The surface we are looking at belongs to an FkbM methyltransferase domain-containing protein from Ancylobacter. Our binder, a helical miniprotein of 70 residues, covered a largely nonpolar helix on this target, along with neighboring strands and loops.

Here is the target: MGFEPVSRRLWKELAGKGGTFVDAGTYTGFYAMLAALNGADRVHAFEANPIVVPRLLANLALNEIGQVEVHPHALARRSGQRIAIRGKTGLNSAASLIGDGPAIGSASTLALDDVGLADLAAIKIDVERSELDMLRGGENIIRRCKPHILIELLDDIGPVDGLLRDWGYVGTPTDAHMYHYHA

And here is the starting binder: TIEELLEEIDELLDEAKEKFGDDDDDYDAYVDVVQDAFDKSFGKIIPGADKDSVIKALKAFIDALREKLK

Folding the sequences together gives this model.
């Protein structure tokens, strides 16, 4: 049994239909590469952690993945701000824009609407408590394109679920803490 | 040699942590050093991840970290 088996299968199936994919909080690039290898035309991968990005780039190069565009920015409501990236313990495999852990870096912000995407087939969101800000920053492209949304929600899903329902989405769980929203 | 560059980056990050400390506060000298080196090495958008471009960026990050550790 592998890591997130239902979510991985869904992501592969969506990628097989082609189109543009966004991987918000791509970490070392697993879902970005999965989409690229399974039929996505373009992938925009967002990772702001300065310790992780070198590894992400190496993974893409070693696997010869050429259709992934890496954005070293934190997706947020508004572009052009500088924000802290925080960890839980100082030895951090997960980073958050919001939290009480020590700062492990900083990032400039980018609103998804400002990326200039013409189309969007699916988006994976793993941004640790910044989901609402990210979604608000992409409100125009998300409501226009109605992408499939695969999202990790570690806490109360109510605020995110409410927003996505207001936008016409229906959500179902896929794996632990993972949800698929579609319109 | 990408693997060798990653190993060198890991060693330099460990060295920076030893030299500049790690603090429970929101911000410390280690974070500033790493972030400054990162900003100098990586652009706003990295179009595709071809091997030569990645190697160049990793070497730039190594050079920036070494400069900070002097």
């Amino acid at each position: 049994m592998g890591f997130e088996p239902v979510s991985r299968r869904l992501w592969k199936e969506l990628a097989g239909k082609g189109g543009t994919f966004v991987d918000a909080g791509t970490y070392t690039g697993f879902y970005a590469m999965l989409a690229a290898l399974n039929g996505a035309d373009r992938v925009h991968a967002f990772e702001a952690n300065p310790i992780v990005v070198p590894r992400l780039l190496a993974n893409l190069a070693l696997n010869e993945i050429g259709q992934v565009e890496v954005h070293p920015h934190a997706l947020a409501r508004r572009s052009g701000q500088r924000i802290a990236i925080r960890g839980k313990t100082g030895l951090n495999s997960a980073a958050s824009l919001i939290g009480d852990g020590p700062a492990i870096g900083s990032a400039s912000t980018l609103a998804l609407d400002d990326v200039g995407l013409a189309d969007l087939a699916a988006i994976k969101i793993d941004v640790e408590r910044s989901e609402l800000d990210m979604l608000r920053g992409g409100e125009n492209i998300i409501r226009r394109c109605k992408p499939h949304i695969l999202i990790e929600l570690l806490d109360d899903i109510g605020p995110v679920d409410g927003l996505l329902r207001d936008w016409g989405y229906v959500g179902t769980p896929t794996d632990a803490h993972m949800y698929h929203y579609h319109a | 040699t990408i693997e060798e560059l990653l190993e060198e980056i890991d060693e330099l990050l460990d060295e920076a942590k030893e030299k500049f400390g790690d603090d429970d506060d929101d911000y410390d000298a280690y974070v500033d050093v790493v972030q400054d080196a990162f900003d100098k090495s990586f652009g706003k958008i990295i179009p595709g991840a071809d091997k030569d471009s990645v190697i160049k960026a990793l070497k730039a990050f190594i050079d920036a970290l070494r400069e900070k550790l002097k």

Every complex was modeled and every binding outcome predicted, with nothing measured. Each mutant was made from, and compared with, the best design so far, which I'll call the template.

## Mutant 1: I2->F

Carrying I2->F, the binder was predicted to attach about as firmly as before. In its first helix, isoleucine lay against target A58 and L62. Phenylalanine kept both and reached A61, but the broader contact brought no clear advantage, so I2 stayed.

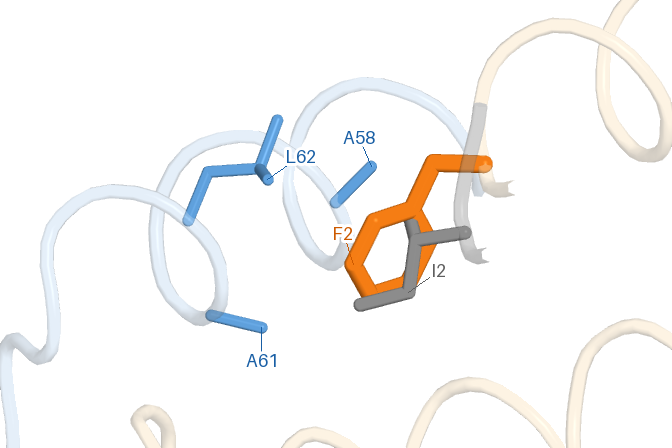
I2->F beside target A58, A61 and L62, with the old side chain gray, the new one orange and target residues blue. Only one of the repeated predictions is pictured each time, with dashes for its possible hydrogen bonds; a bond that most other predictions lack is treated as absent in the text.

## Mutant 2: K44->D and L58->F

Against the template, K44->D with L58->F made a better predicted binder. In the binder's loop, lysine had grazed target V70 and H71, whereas aspartate settled against H73. In the third helix, leucine had covered target P54, and phenylalanine extended that coverage to L57 and A58, as suits a broad ring on a nonpolar patch. Either mutation could have been responsible, and both entered the template.

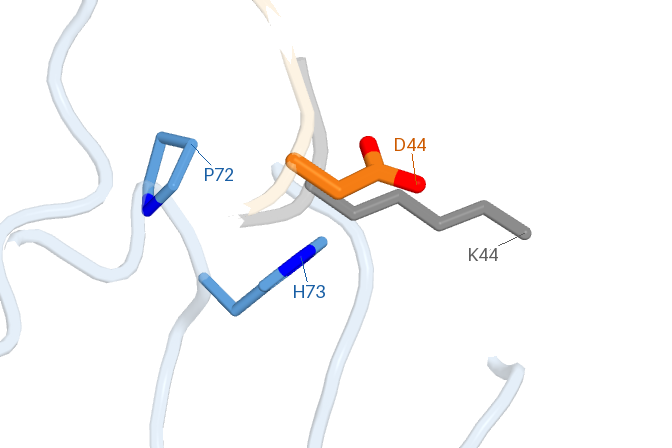
K44->D beside target P72 and H73.

## Mutant 3: I2->M

Relative to the template, I2->M weakened the modeled association. Methionine kept target A58 but traded L62 for A61, and a salt bridge from binder K51 to target E64 disappeared. Isoleucine and phenylalanine had both reached L62, so that contact may have mattered. I2 was retained.

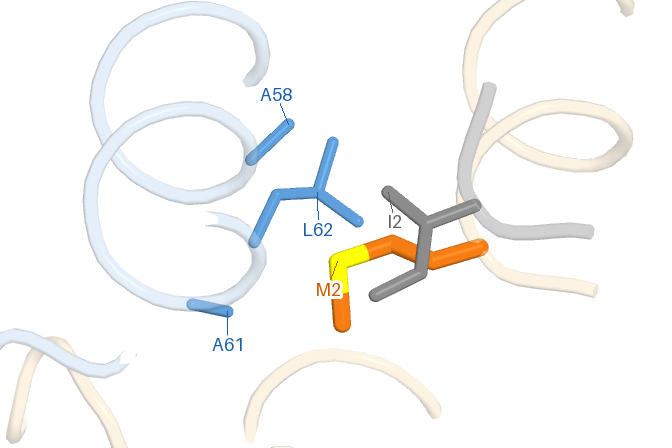
I2->M beside target A58, A61 and L62.

## Mutant 4: D44->L

For predicted binding, D44->L was harmful. Aspartate had rested on target H73, while leucine only skimmed V70 through H73, and binder Y27 lost target A103. This loop position perhaps suited a short polar group better than a greasy one, and aspartate stayed.

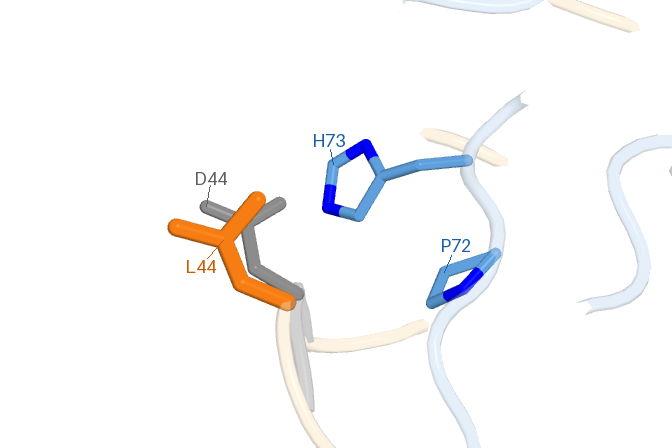
D44->L near target P72 and H73.

## Mutant 5: V31->A

The binder with V31->A was predicted to outbind the template. In the second helix, valine had met target I104 and G105; alanine met A103 and G105. Binder K17 also gained contact with target T89, and binder Q35 with target S106. A smaller side chain may have let the helix sit more comfortably against the strand. A31 was carried forward.

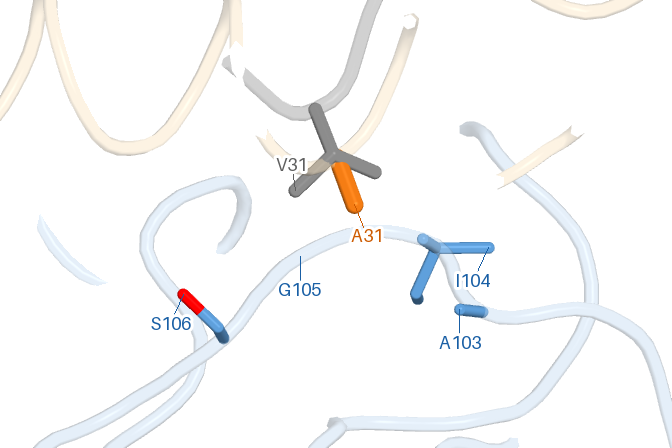
V31->A facing target A103, I104, G105 and S106.

## Mutant 6: Y27->S and V34->L

Carrying Y27->S and V34->L, the binder was expected to attach far less firmly. Serine gave up the loop tyrosine's faint touch on target A103. In the second helix, valine had sat on target P50, but leucine met I51, which binder L13 no longer reached. That suggested crowding, although this pair alone could not assign blame. Neither was kept.

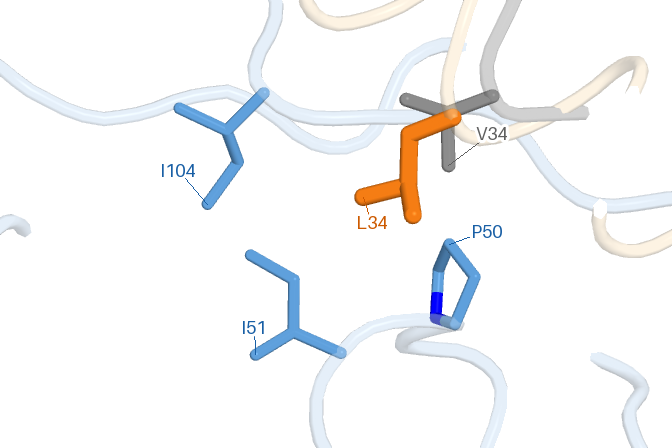
V34->L near target P50, I51 and I104.

## Mutant 7: L6->Q, Y30->H and F58->R

Together, L6->Q, Y30->H and F58->R left a far poorer predicted binder. Leucine had covered target P54 and R55, tyrosine had brushed I51, T89 and I104, and phenylalanine had covered P54, L57 and A58. The mutant could not be placed reliably, so its contacts were unknown. Putting polar groups against a nonpolar helix was a plausible cause, and the template stood.

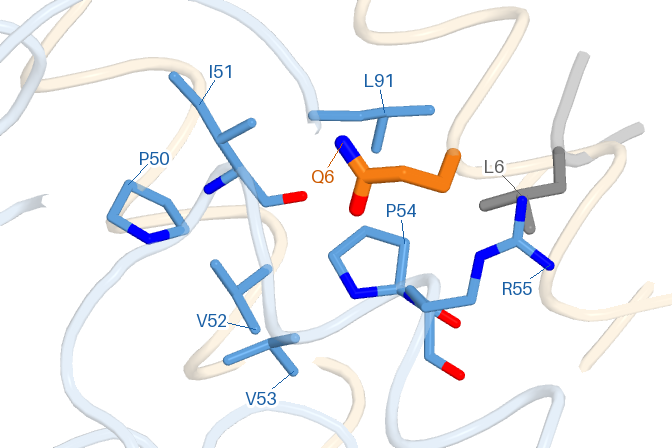
L6->Q, laid onto the earlier design's pose, near target P50 through R55 and L91.

## Mutant 8: D10->W and A49->E

Relative to the template, D10->W with A49->E weakened the computed association. In the first helix, aspartate had no stable partner in this comparison, and tryptophan reached target R55 and L91. In the loop, alanine had lain against target I65, while glutamate met G66. These contacts did not explain the loss, and both mutations were dropped.

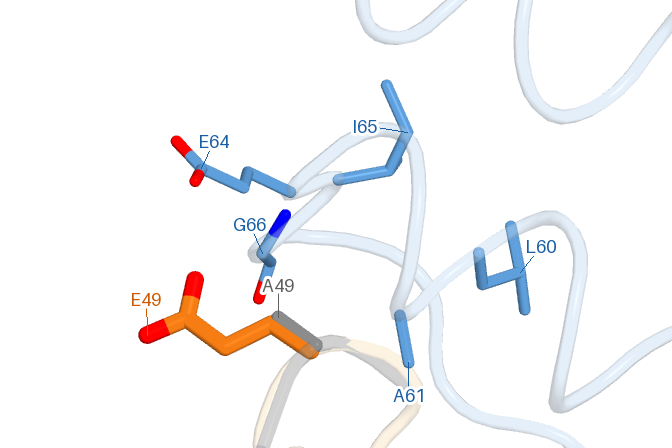
A49->E near target L60, A61, E64, I65 and G66.

## Mutant 9: D10->E, D39->E and P47->K

For predicted binding, the combination of D10->E, D39->E and P47->K was essentially inconsequential. The old residues had made glancing contacts at most, while binder E10, E39 and K47 formed salt bridges with target R55, R82 and E69, respectively. Binder I46, however, lost its packing against target V70. Surface salt bridges often barely repay the cost of shedding water, which may have applied here. The template was unchanged.

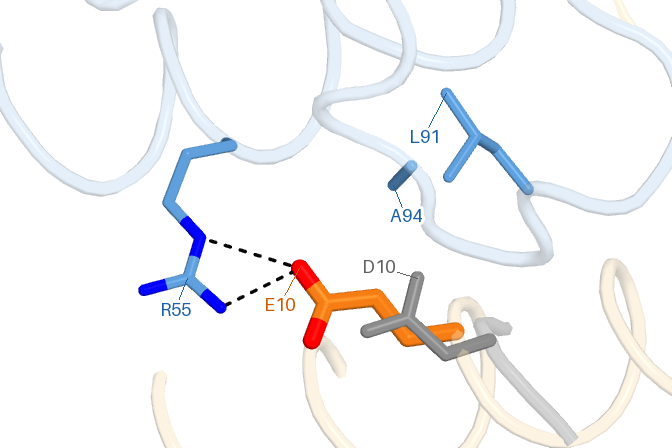
D10->E near target R55, L91 and A94.

## Mutant 10: F38->L and D44->E

The binder with F38->L and D44->E was predicted to underperform the template badly. From the second helix, phenylalanine had spanned target P50, V53 and P72, while the loop aspartate had met H73 with packing and a backbone hydrogen bond. No trustworthy arrangement emerged for the mutant. Leucine may have underfilled the site, or the longer glutamate may have disturbed the loop. Both were discarded.

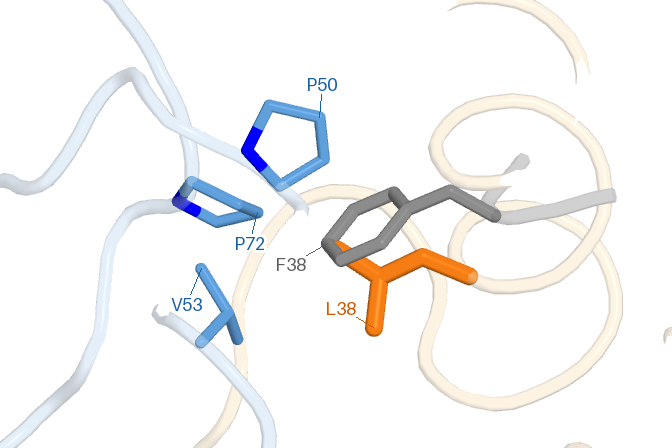
F38->L with target P50, V53 and P72.

## Mutant 11: V34->L

Carrying V34->L alone, the binder was predicted to hold far less firmly. Leucine touched target P50, as valine had, but binder D44 lost its hold on target H73, and binder I46 its packing against target V70. One extra carbon apparently disturbed the fit as far away as the loop. V34 remained.

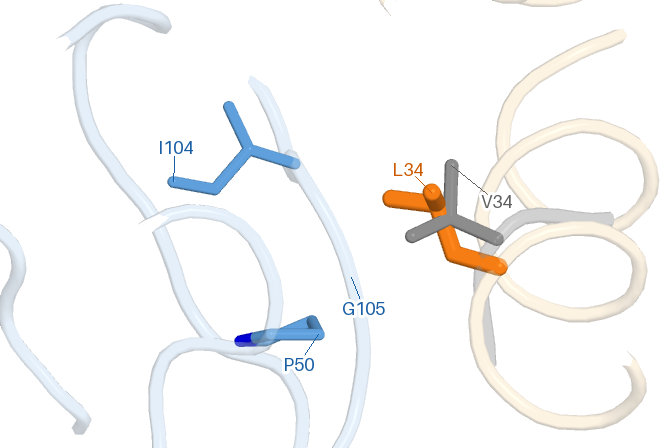
V34->L near target P50, I104 and G105.

## Mutant 12: I45->H

Against the template, I45->H left predicted binding about unchanged. Both loop residues lay across target E69 and H71, and histidine added a hydrogen bond to E69. Meanwhile, binder A31 and Q35 lost packing against target A103 and S106, respectively, perhaps offsetting that bond. Histidine was not adopted.

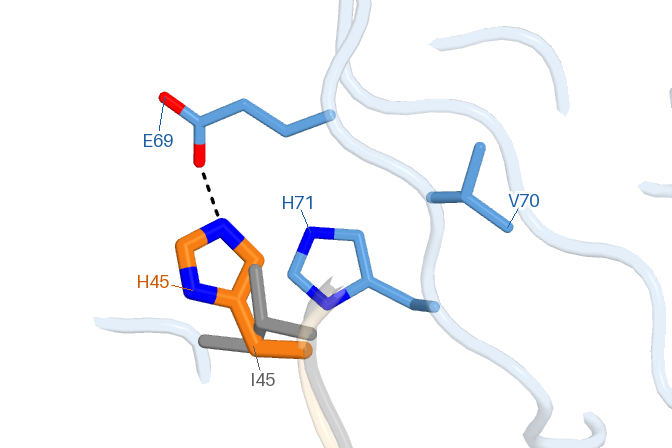
I45->H beside target E69, V70 and H71.

## Mutant 13: Y27->S, I45->Y and G48->N

Relative to the template, Y27->S, I45->Y and G48->N strengthened the modeled association. Serine gave up a light touch on target A103, and the new tyrosine lay over E69 and H71, as isoleucine had. Asparagine lost glycine's backbone hydrogen bonds to target A61 and V68, merely brushing G66 and V68.

Elsewhere, binder A31, Q35 and A49 gained target I104, P50 and L60, respectively, while binder K17, D44 and A49 lost packing against target T89, H73 and I65. The interface seemed to have resettled, and no single mutation could take the credit. All three joined the template.

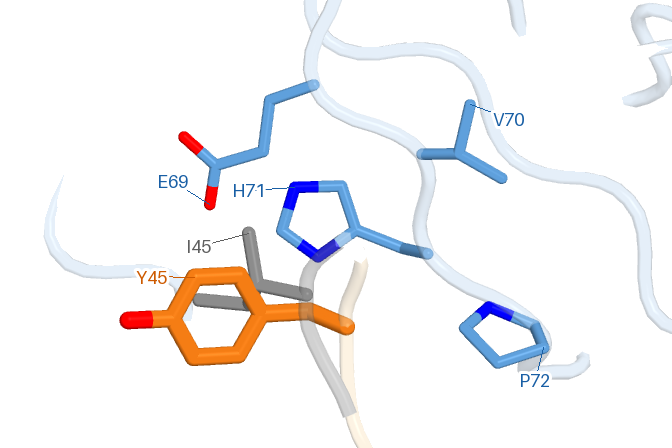
I45->Y beside target E69, V70, H71 and P72.

## Mutant 14: D39->E, I46->V and P47->K

For predicted binding, the set of D39->E, I46->V and P47->K was very harmful. Glutamate lost aspartate's salt bridge to target R82 and only grazed S108. Valine kept target L57 and the backbone bond to V70, but lost isoleucine's packing against V70 and P72. Lysine replaced proline's faint contacts at target V68 and E69 with a backbone hydrogen bond to R42. Binder L13, Y30 and Q35 also lost contacts.

Because D39->E and P47->K had been tolerated earlier, the shorter valine was the likeliest cause, though it was never tested alone. None was kept.

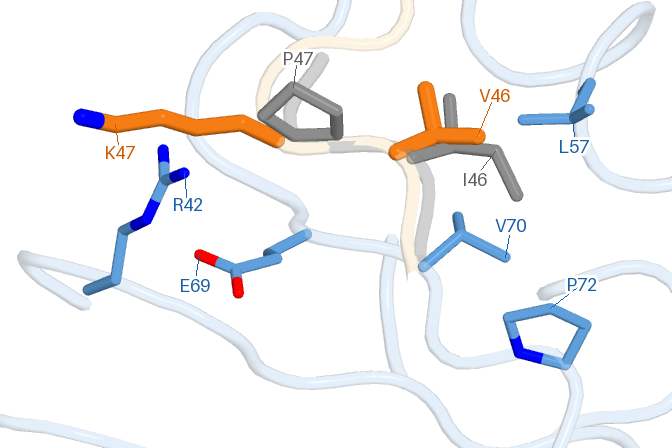
I46->V and P47->K with target R42, L57, E69, V70 and P72.

## Mutant 15: E3->Y

The binder with E3->Y roughly matched the template in predicted binding. Glutamate and tyrosine both leaned on target L62 from the first helix, suggesting that this contact needed neither a charge nor a ring. E3 stayed.

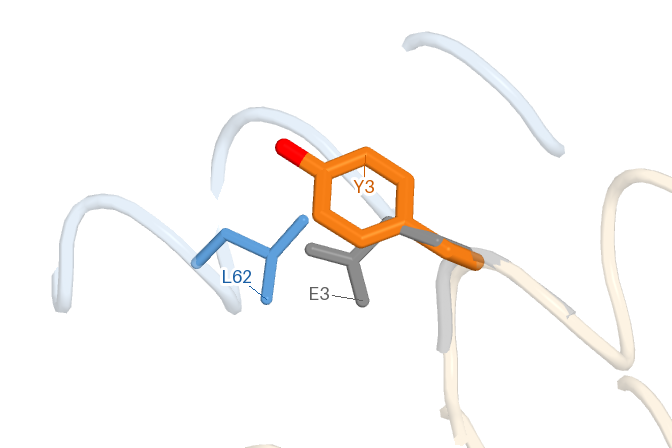
E3->Y beside target L62.

## Mutant 16: V34->L

Carrying V34->L, the updated template was predicted to attach far less firmly. Leucine kept valine's contact with target P50 and added I51, but binder L13 and Q35 lost target I51 and P50, respectively. The extra bulk probably displaced its neighbors, and valine was retained.

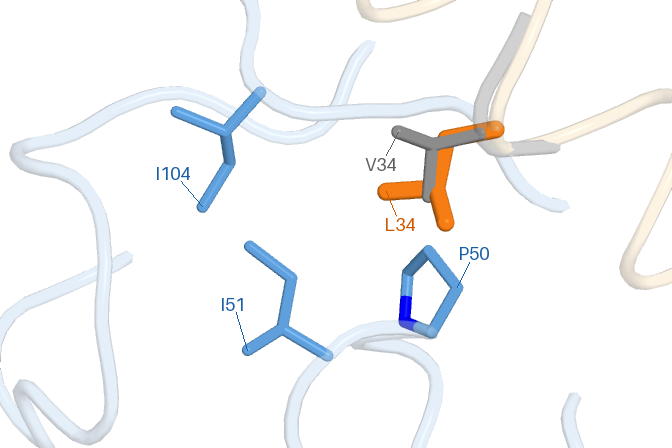
V34->L beside target P50, I51 and I104.

## What this target favored

The best design carried Y27->S, V31->A, K44->D, I45->Y, G48->N and L58->F. It was predicted to bind far better than the starting design, with a confidently modeled interface.

Here is its sequence: TIEELLEEIDELLDEAKEKFGDDDDDSDAYADVVQDAFDKSFGDYIPNADKDSVIKAFKAFIDALREKLK

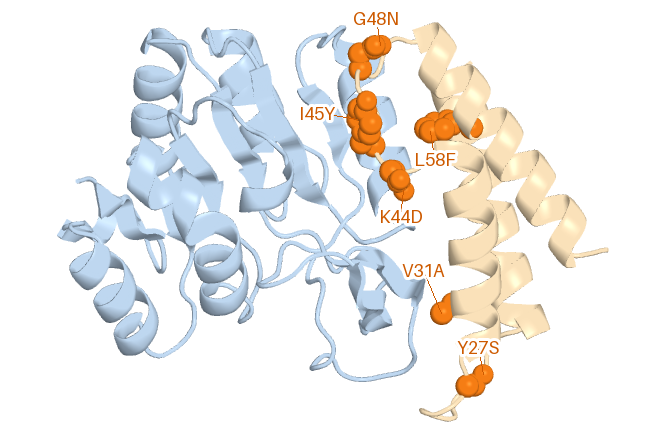
The final complex, with the target pale blue, the binder pale orange and side chains that differ from the start as orange spheres.

The predictions favored nonpolar cover for the target helix around P54, L57 and A58, supplied by binder L6, F42, V54, F58 and F61, with binder I2 reaching target L62. Beside that patch, the binder's aromatic F38 spanned target P50, V53 and P72, and its branched I46 joined hydrophobic packing to a backbone bond with target V70. The mutations at binder positions 6, 38, 46 and 58 came only in combinations, so their individual importance remained an inference.

The cleanest evidence concerned size and fit. The models preferred a small alanine at binder position 31, valine over leucine at 34, and aspartate over leucine at 44. There was more freedom at binder positions 3 and 45, which both accepted rings. Binder D10 and D39 made salt bridges with target R55 and R82 in the final model, and longer glutamates had offered no evident advantage.

The predictions argued against extra bulk at binder position 34, methionine at 2, and combinations that shrank the central hydrophobic side chains or made them polar. They favored a snug nonpolar center, with compact residues where the binder's second helix met target P50 and G105.